# Engineering an antibody Fv against the quinol monooxygenase YgiN

The starting design was an antibody Fv modelled against the quinol monooxygenase YgiN from Pseudomonadota. It sat across a surface of helices and strands, held mainly by the loops of its heavy variable domain (VH), while the light variable domain (VL) made no steady contact. All structures and binding effects described here were predicted by computation, and none was measured experimentally.

Target sequence: MTTLHIVAVLYAKAGHEARLRTRLAELVEPSRQEHGNLRYELLLDDADPRRFVFVEMWENAQSHARHHNEGPHILAFQARDWDAVEKVDVYRLTQIA

Starting design: VH: QVQLQESGPGLVKPSETLSLTCTVSGFLIIFFDVHWVRQAPGKGLEWLGVIDYLGFTTYNTPFTSRLTISVDTSKNQFSLKLSSVTAADTAVYYCARMFDMALDHWGQGTLVTVSS VL: EIVLTQSPDFQSVTPKEKVTITCRASQSVGSFLHWYQQKPDQSPKLLIKHASTLESGIPSRFSGSGSGTDFTLTINSLEAEDAATYYCQQSYSGPWTFGQGTKLEIK

Structure prediction before any mutation:
Amino acid sequence: MTTLHIVAVLYAKAGHEARLRTRLAELVEPSRQEHGNLRYELLLDDADPRRFVFVEMWENAQSHARHHNEGPHILAFQARDWDAVEKVDVYRLTQIA
Amino acid sequence: QVQLQESGPGLVKPSETLSLTCTVSGFLIIFFDVHWVRQAPGKGLEWLGVIDYLGFTTYNTPFTSRLTISVDTSKNQFSLKLSSVTAADTAVYYCARMFDMALDHWGQGTLVTVSS
Amino acid sequence: EIVLTQSPDFQSVTPKEKVTITCRASQSVGSFLHWYQQKPDQSPKLLIKHASTLESGIPSRFSGSGSGTDFTLTINSLEAEDAATYYCQQSYSGPWTFGQGTKLEIK
């Protein structure tokens, strides 16, 4: 099982930055408490208030899949009307140093 | 709100590759898997496969050698390629979003006809 | 793979009647069984998830029951707009599978 490293860059729709910030921030601590989570951080670009960055590390793809598909806080997030993100750039990464 | 829309050529020649795009909006793709399902004219629904935002896929067994599902998160797009098509691949193709292990939103579907 | 067998394949019924459609799984799927409605020339629409949970916006005349291998979709007091094909689908184990469908006609 290989450690999973993820960087996801979310771009807020114009005018939705504060809502996106609040909603995404609510995910951080519950995600850190999940079995198999090694890192879960939400960062904001100092130069662009619309650009949010998740930095994640999981013990394996299975623990991330449970988070992604079954996490109660993720399911609660998914159940809400959500329309604040224009696009996402996603990087699945291998640690090389 | 939540939208999925399939697009691509409606006519494909036998032995060629069927290529479709599913464009999505109204939800964050990093939190939802997308499935592809097809339906031959007058027939039932057939599950083809699933992809998550990281590009991990699972395919239905008969399609593992011919099917490729991919994602471009920067464009909010999922793609399907089915190689070496025959008349048996004539169907309406749907993409659908998974929520809580069920397919809660479907695209309108696009008919692809394989004709020699 | 898990095979889902629906009964009946086809049923013609009078408005206001109660209709029961069954779905049998070749092995247990727990409660990971969902029901979809597909009207002519339309996409499938989720009716019931997890055997018995009615999806938001679906009329209360629809209900689901069952667990394990035997599942039932019930439509109380049918309406003309309920003429459609109904599919069960399991998400317990990959590959995901659908039942063969039950076509319902009103009259």

Residues are numbered sequentially along each chain, without an antibody numbering scheme. Binder residues carry the prefix VH or VL, and all others belong to the target.

CDR-H1 supplied much of the hydrophobic contact. VH Leu28 lay against target Leu10, Phe77, Trp82 and Val85, VH Ile30 reached Val88, and VH Phe31 and VH Phe32 met the helix bearing Gln78. In CDR-H2, VH Tyr53 and VH Leu54 rested on His64, while in CDR-H3, VH Phe99 and VH Asp100 touched Leu75. The VH framework added hydrogen bonds to the backbone of Glu86 and Val88.

Each variant was made from, and compared with, the best design up to that point, called the template.

## 1. VH F31Y

VH F31Y was predicted to weaken binding greatly. In the template, VH Phe31 lay against Leu27, Ile74, Phe77 and Gln78, and its backbone hydrogen-bonded to Gln78. The variant could not be placed reliably, so its contacts were unknown. Tyrosine adds only a hydroxyl, but burying that group in largely nonpolar surroundings may have been costly.

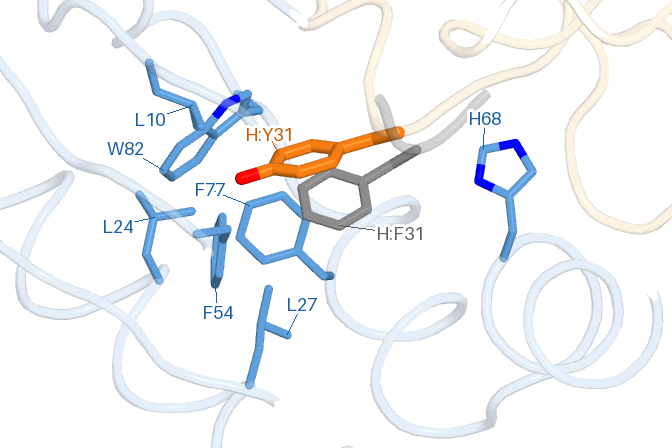
VH F31Y is laid onto the template's pose, with the old side chain in gray, the new one in orange, and target residues including Leu10, Leu27, Phe77 and Trp82 in blue. Only one of the repeated predictions is pictured each time, with dashes for its possible hydrogen bonds; the text follows the consensus of the predictions, so the two can differ.

## 2. VH F99V

Predicted affinity fell sharply with VH F99V. The CDR-H3 phenylalanine had covered Leu75, Gln78 and Ala79 along one face of a target helix, and no dependable pose emerged for its replacement. Valine is short and branches close to the backbone, so it probably could not span the same surface.

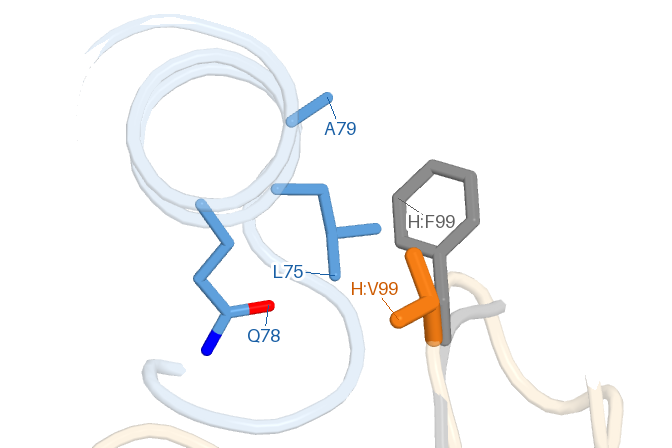
VH F99V is shown with target Leu75, Gln78 and Ala79.

## 3. VH F99M

VH F99M also brought a large fall in predicted affinity. Methionine is hydrophobic and reaches farther than valine, yet this complex too was uncertain. Taken together, the two edits suggested that the patch around Leu75 favored a flat, rigid ring over an aliphatic side chain.

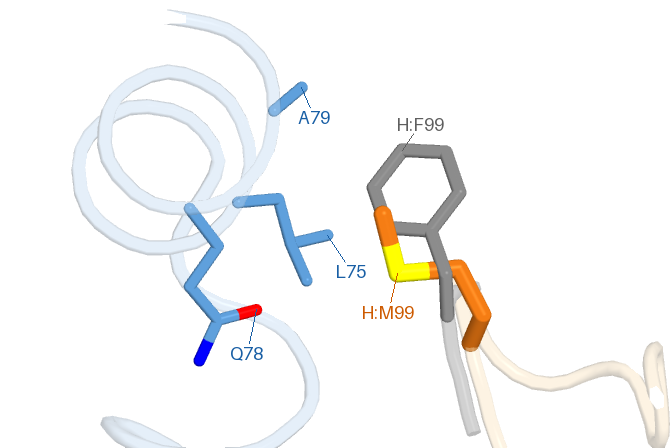
VH F99M appears beside target Leu75, Gln78 and Ala79.

## 4. VH L54N

With VH L54N, binding was predicted to be much weaker. VH Leu54 had rested against Ile6 and His64, whereas the variant had no trustworthy placement. Asparagine is close to leucine in size but ends in a polar amide, which pointed to lost hydrophobic contact as a likely cause.

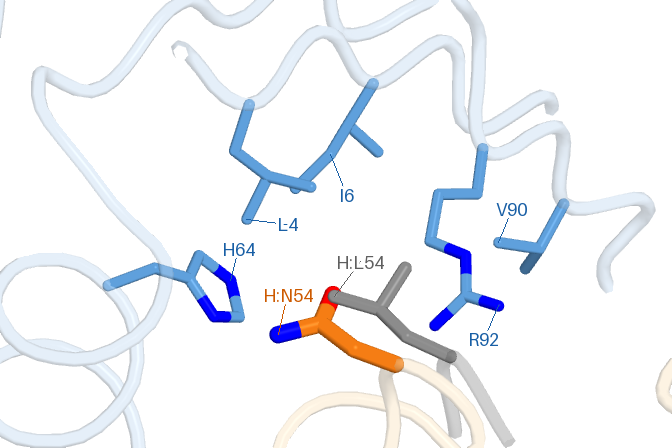
VH L54N is laid onto the template's pose near target Leu4, Ile6, His64, Val90 and Arg92.

## 5. VH I30Q

VH I30Q left predicted affinity essentially unchanged, and the template was retained. VH Ile30 had contacted target Leu10, Phe54 and Val88, with a hydrogen bond from its backbone to His68. Of these partners, glutamine kept only Val88, but it also hydrogen-bonded to that residue's backbone.

Nearby, VH Phe31 exchanged Leu27 and Ile74 for Val88, and VH Leu28 lost Phe77, while VH Leu54 gained Val90 and VH Met101 gained Glu70. The gains and losses appeared to cancel.

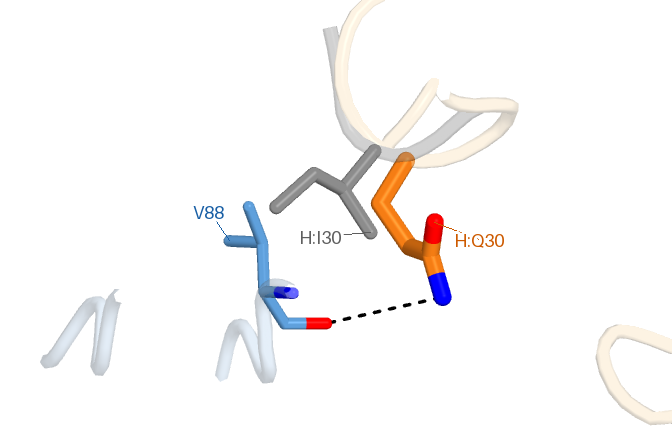
VH I30Q is shown with target Val88, the old binder laid onto the new pose.

## 6. VH L54Y

The edit VH L54Y was predicted to weaken binding severely. No reliable model showed what replaced the leucine's contacts with Ile6 and His64. Tyrosine may have been too bulky, or its hydroxyl poorly accommodated. Along with the asparagine result, this suggested a preference for a medium-sized nonpolar side chain.

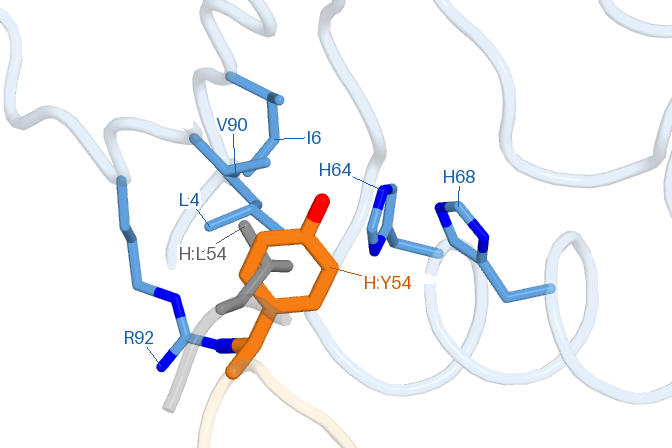
VH L54Y is drawn among target Leu4, Ile6, His64, His68, Val90 and Arg92.

## 7. VL F32Y

Predicted affinity rose with VL F32Y, and this variant became the template. VL Phe32, in CDR-L1, had made no consistent contact with the target. The tyrosine lay against Glu70 and hydrogen-bonded to it. A phenolic hydroxyl is a good donor for a carboxylate, so this new bond plausibly explained the gain.

The VH contacts shifted as well. The backbone hydrogen bond to His68 passed from VH Ile30 to VH Phe31, which also reached Trp82, and VH Met101 met Asn69. Meanwhile, VH Leu28 lost Phe77 and VH Ile30 lost Leu10.

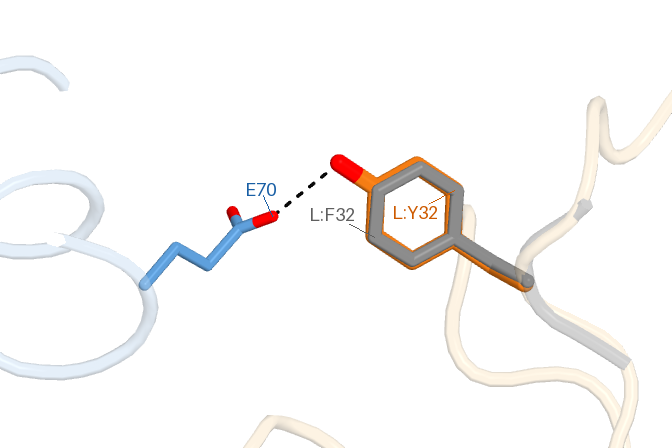
VL F32Y is shown with target Glu70, the old binder laid onto the new pose.

## 8. VH F56W

VH F56W was predicted to strengthen binding and was carried forward alongside VL F32Y. In the template, VH Phe56 of CDR-H2 lay against Leu4 and Arg92, whereas the larger tryptophan only grazed Arg92. Direct contact thus diminished, and the contacts did not explain the improvement.

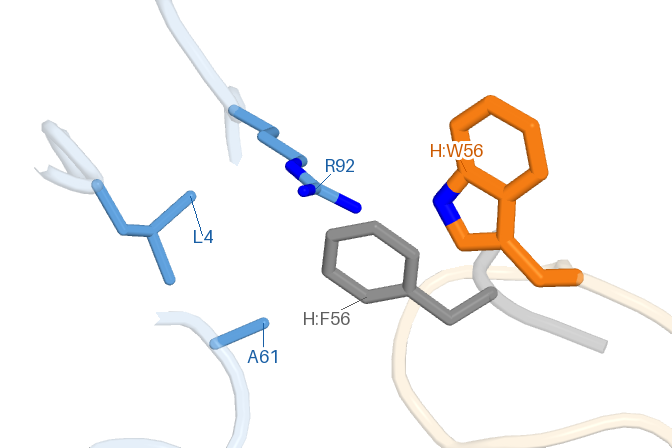
VH F56W appears with target Leu4, Ala61 and Arg92.

## 9. VH F31Y

On the updated template, VH F31Y lowered predicted affinity and was set aside. Tyrosine preserved the backbone hydrogen bond to His68 and the contacts with Gln78 and Trp82, but it gave up Phe77 and Val88 and leaned on His68 instead. Gains elsewhere, including a hydrogen bond from VH Tyr53 to the backbone of Ala65, did not compensate. The loss of nonpolar partners was consistent with a site that accommodated a hydroxyl poorly.

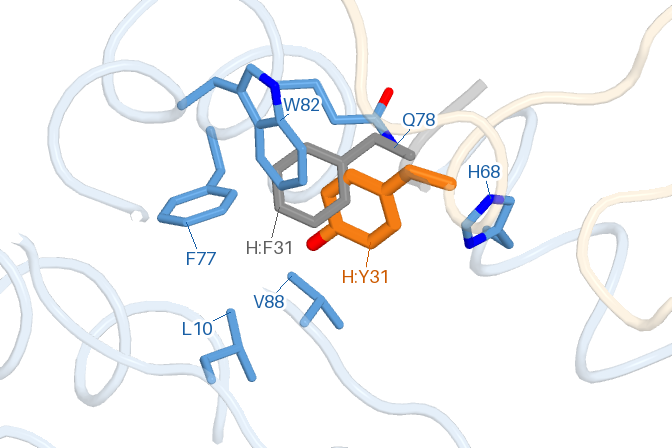
VH F31Y is drawn among target Leu10, His68, Phe77, Gln78, Trp82 and Val88.

## 10. VH F27I

VH F27I caused a steep drop in predicted affinity. VH Phe27 had only brushed Trp82, and isoleucine made fuller contact with it. VH Leu28 also gained Lys87, and VH Ile30 gained Val90, so the contacts did not account for the result. One possibility was that the phenylalanine supported the shape of CDR-H1 from within the antibody.

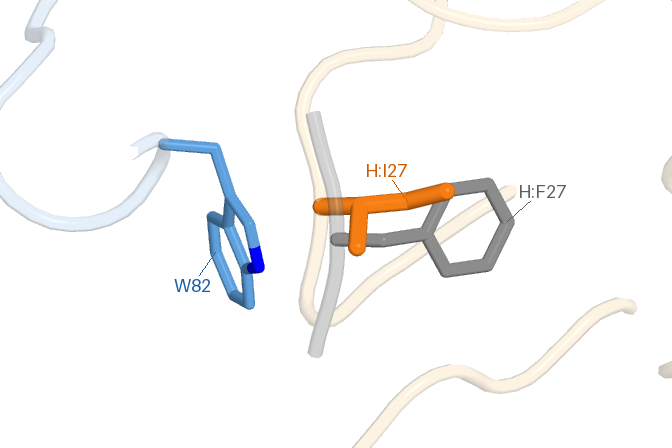
VH F27I is shown beside target Trp82.

## 11. VH I30Y

With VH I30Y, predicted affinity rose, and the edit joined the template. Isoleucine had by now been touching only Val88, while tyrosine extended over both Lys87 and Val88 on the target strand. Next to it, VH Phe31 gained Leu10.

An aromatic ring can lie along the aliphatic part of a lysine while leaving its hydroxyl in water, which may have suited this site. The gain came even though VH Tyr53 lost its hydrogen bond and packing with His64, and VH Met98 drew back from Asn69.

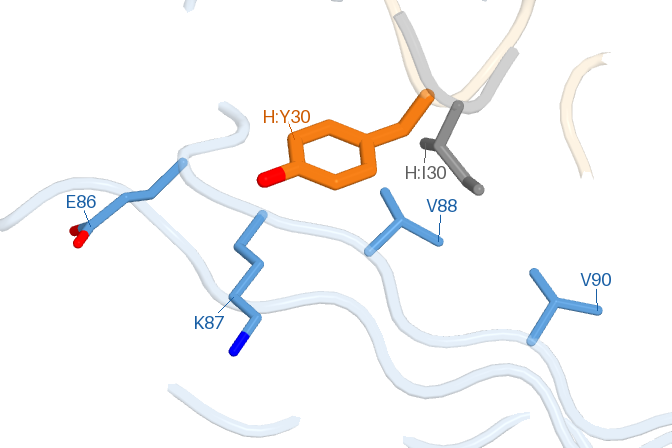
VH I30Y appears with target Glu86, Lys87, Val88 and Val90.

## 12. VH F31Y

Made next to VH Tyr30, VH F31Y was predicted to weaken binding greatly. VH Phe31 had been nestled among Leu10, Phe77, Gln78, Trp82 and Val88. Tyrosine kept Gln78, Val88 and the backbone hydrogen bond to His68, but lost the hydrophobic Leu10, Phe77 and Trp82. Renewed contact between VH Tyr53 and His64 did not rescue it. The same edit had now fared poorly on three templates, supporting the inference that this pocket favored a ring without a polar tip.

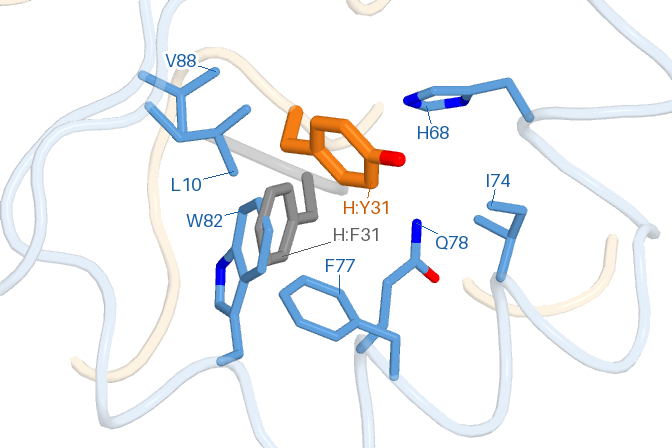
VH F31Y is shown with target Leu10, His68, Ile74, Phe77, Gln78, Trp82 and Val88.

## 13. VH Y30Q

Predicted affinity fell steeply with VH Y30Q. Glutamine still touched Val88 but no longer covered Lys87. In addition, VH Leu28 lost Trp82, and VH Phe31 traded its packing against Gln78 for a backbone hydrogen bond. Glutamine had roughly matched isoleucine in variant 5, but here it was compared with tyrosine. All the results at this position fitted the idea that the ring supplied something neither smaller side chain could.

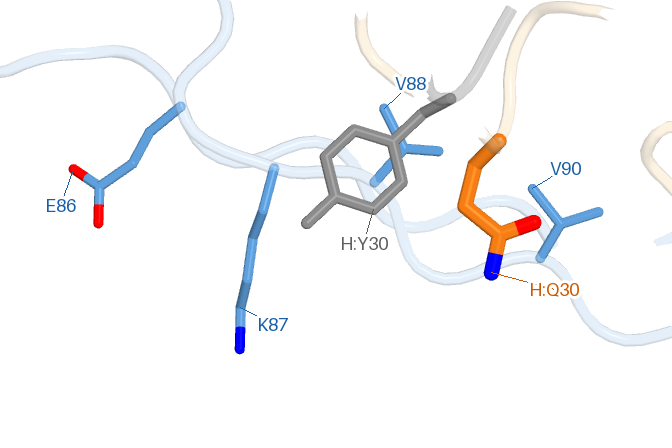
VH Y30Q is drawn beside target Glu86, Lys87, Val88 and Val90.

## 14. VH Y53S

VH Y53S was predicted to weaken binding and was not kept. The tyrosine had rested against His68. Serine maintained contact and added a hydrogen bond to that histidine, while VH Leu54 regained Ile6 and His64. These gains offered no explanation for the decline, although a small polar side chain may have been a poor exchange for a broad aromatic surface.

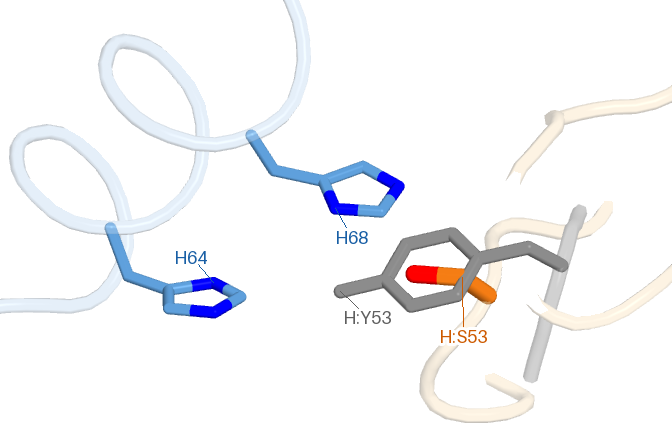
VH Y53S appears with target His64 and His68.

## 15. VH M98Y

For VH M98Y, the prediction was much weaker binding. VH Met98 had made only marginal contact with Asn69, and tyrosine settled against it more fully. However, VH Met101 lost its own contact with Asn69, and VH Phe31 lost Trp82. The rigid ring may have disturbed CDR-H3 and its neighbors in a space where flexible methionine fitted.

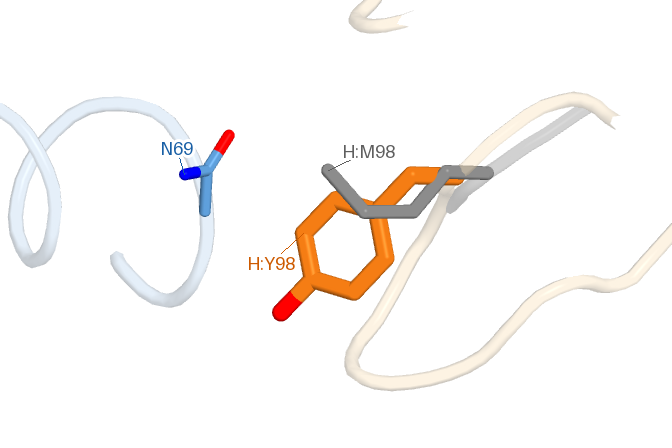
VH M98Y is shown next to target Asn69.

## 16. VH L28F

Predicted affinity fell with VH L28F. Leucine had contacted Trp82 and Val85, and phenylalanine kept both while spreading onto Glu86, Lys87 and Val88. At the same time, VH Phe31 lost Leu10. The larger ring may have widened its own footprint at the cost of seating VH Phe31 less well.

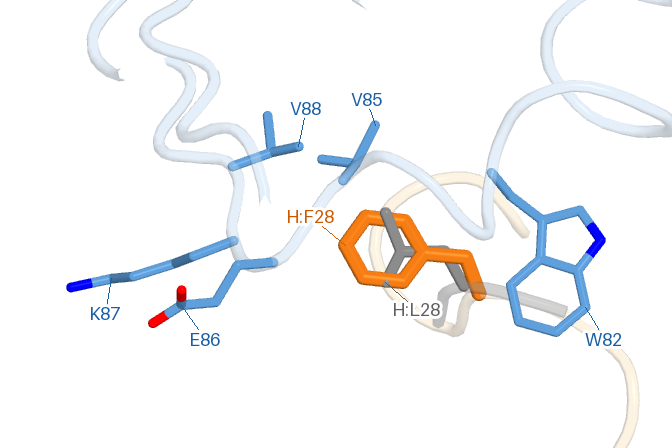
VH L28F is drawn with target Trp82, Val85, Glu86, Lys87 and Val88.

## 17. VH F32I

VH F32I was predicted to weaken binding by a wide margin, leaving the template unchanged. VH Phe32 had lain against Gln78, whereas isoleucine lost that contact and only skimmed His68. New contacts elsewhere, including a backbone hydrogen bond from VH Phe31 to Gln78, did not offset the change. The flat ring probably covered the glutamine, or supported the loop, better than a branched side chain could.

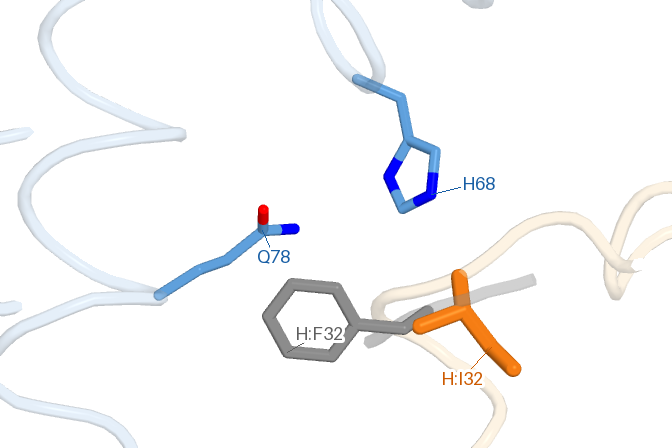
VH F32I appears beside target His68 and Gln78.

## The final design and what the target favors

The best design was variant 11, which combined VH I30Y+F56W with VL F32Y. Its predicted binding was far stronger than that of the starting design, and its interface was modelled with confidence.

Final design: VH: QVQLQESGPGLVKPSETLSLTCTVSGFLIYFFDVHWVRQAPGKGLEWLGVIDYLGWTTYNTPFTSRLTISVDTSKNQFSLKLSSVTAADTAVYYCARMFDMALDHWGQGTLVTVSS VL: EIVLTQSPDFQSVTPKEKVTITCRASQSVGSYLHWYQQKPDQSPKLLIKHASTLESGIPSRFSGSGSGTDFTLTINSLEAEDAATYYCQQSYSGPWTFGQGTKLEIK

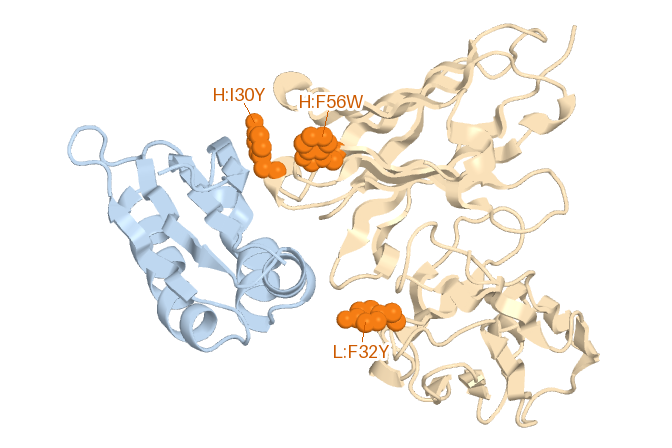
The whole final complex is shown with the target in pale blue, the binder in pale orange, and the side chains that differ from the start as orange spheres.

The predictions favored an interface built around CDR-H1. Its center was VH Phe31, with a nonpolar ring among target Leu10, Phe77, Gln78, Trp82 and Val88 and a backbone hydrogen bond to His68. Around it, the preferred side chains were leucine at VH 28 against Trp82 and Val85, tyrosine at VH 30 over Lys87 and Val88, and phenylalanine at VH 32 against Gln78.

Beyond that loop, the models favored aromatic rings at VH 53 against His68 and at VH 99 against Leu75, a medium-sized hydrophobic residue at VH 54 near Val90, and a tyrosine at VL 32 to hydrogen-bond with Glu70. VH Phe27, VH Trp56 and VH Met98 were also preferred to the alternatives tried, despite making little direct contact.

By these predictions, the changes to avoid were a hydroxyl at VH 31, loss of the ring at VH 27, 30, 32, 53 or 99, a polar or bulky replacement at VH 54, and an aromatic ring at VH 28 or 98. Added contacts alone were a poor guide to predicted affinity, especially when they came at the expense of the hydrophobic contacts around VH Phe31.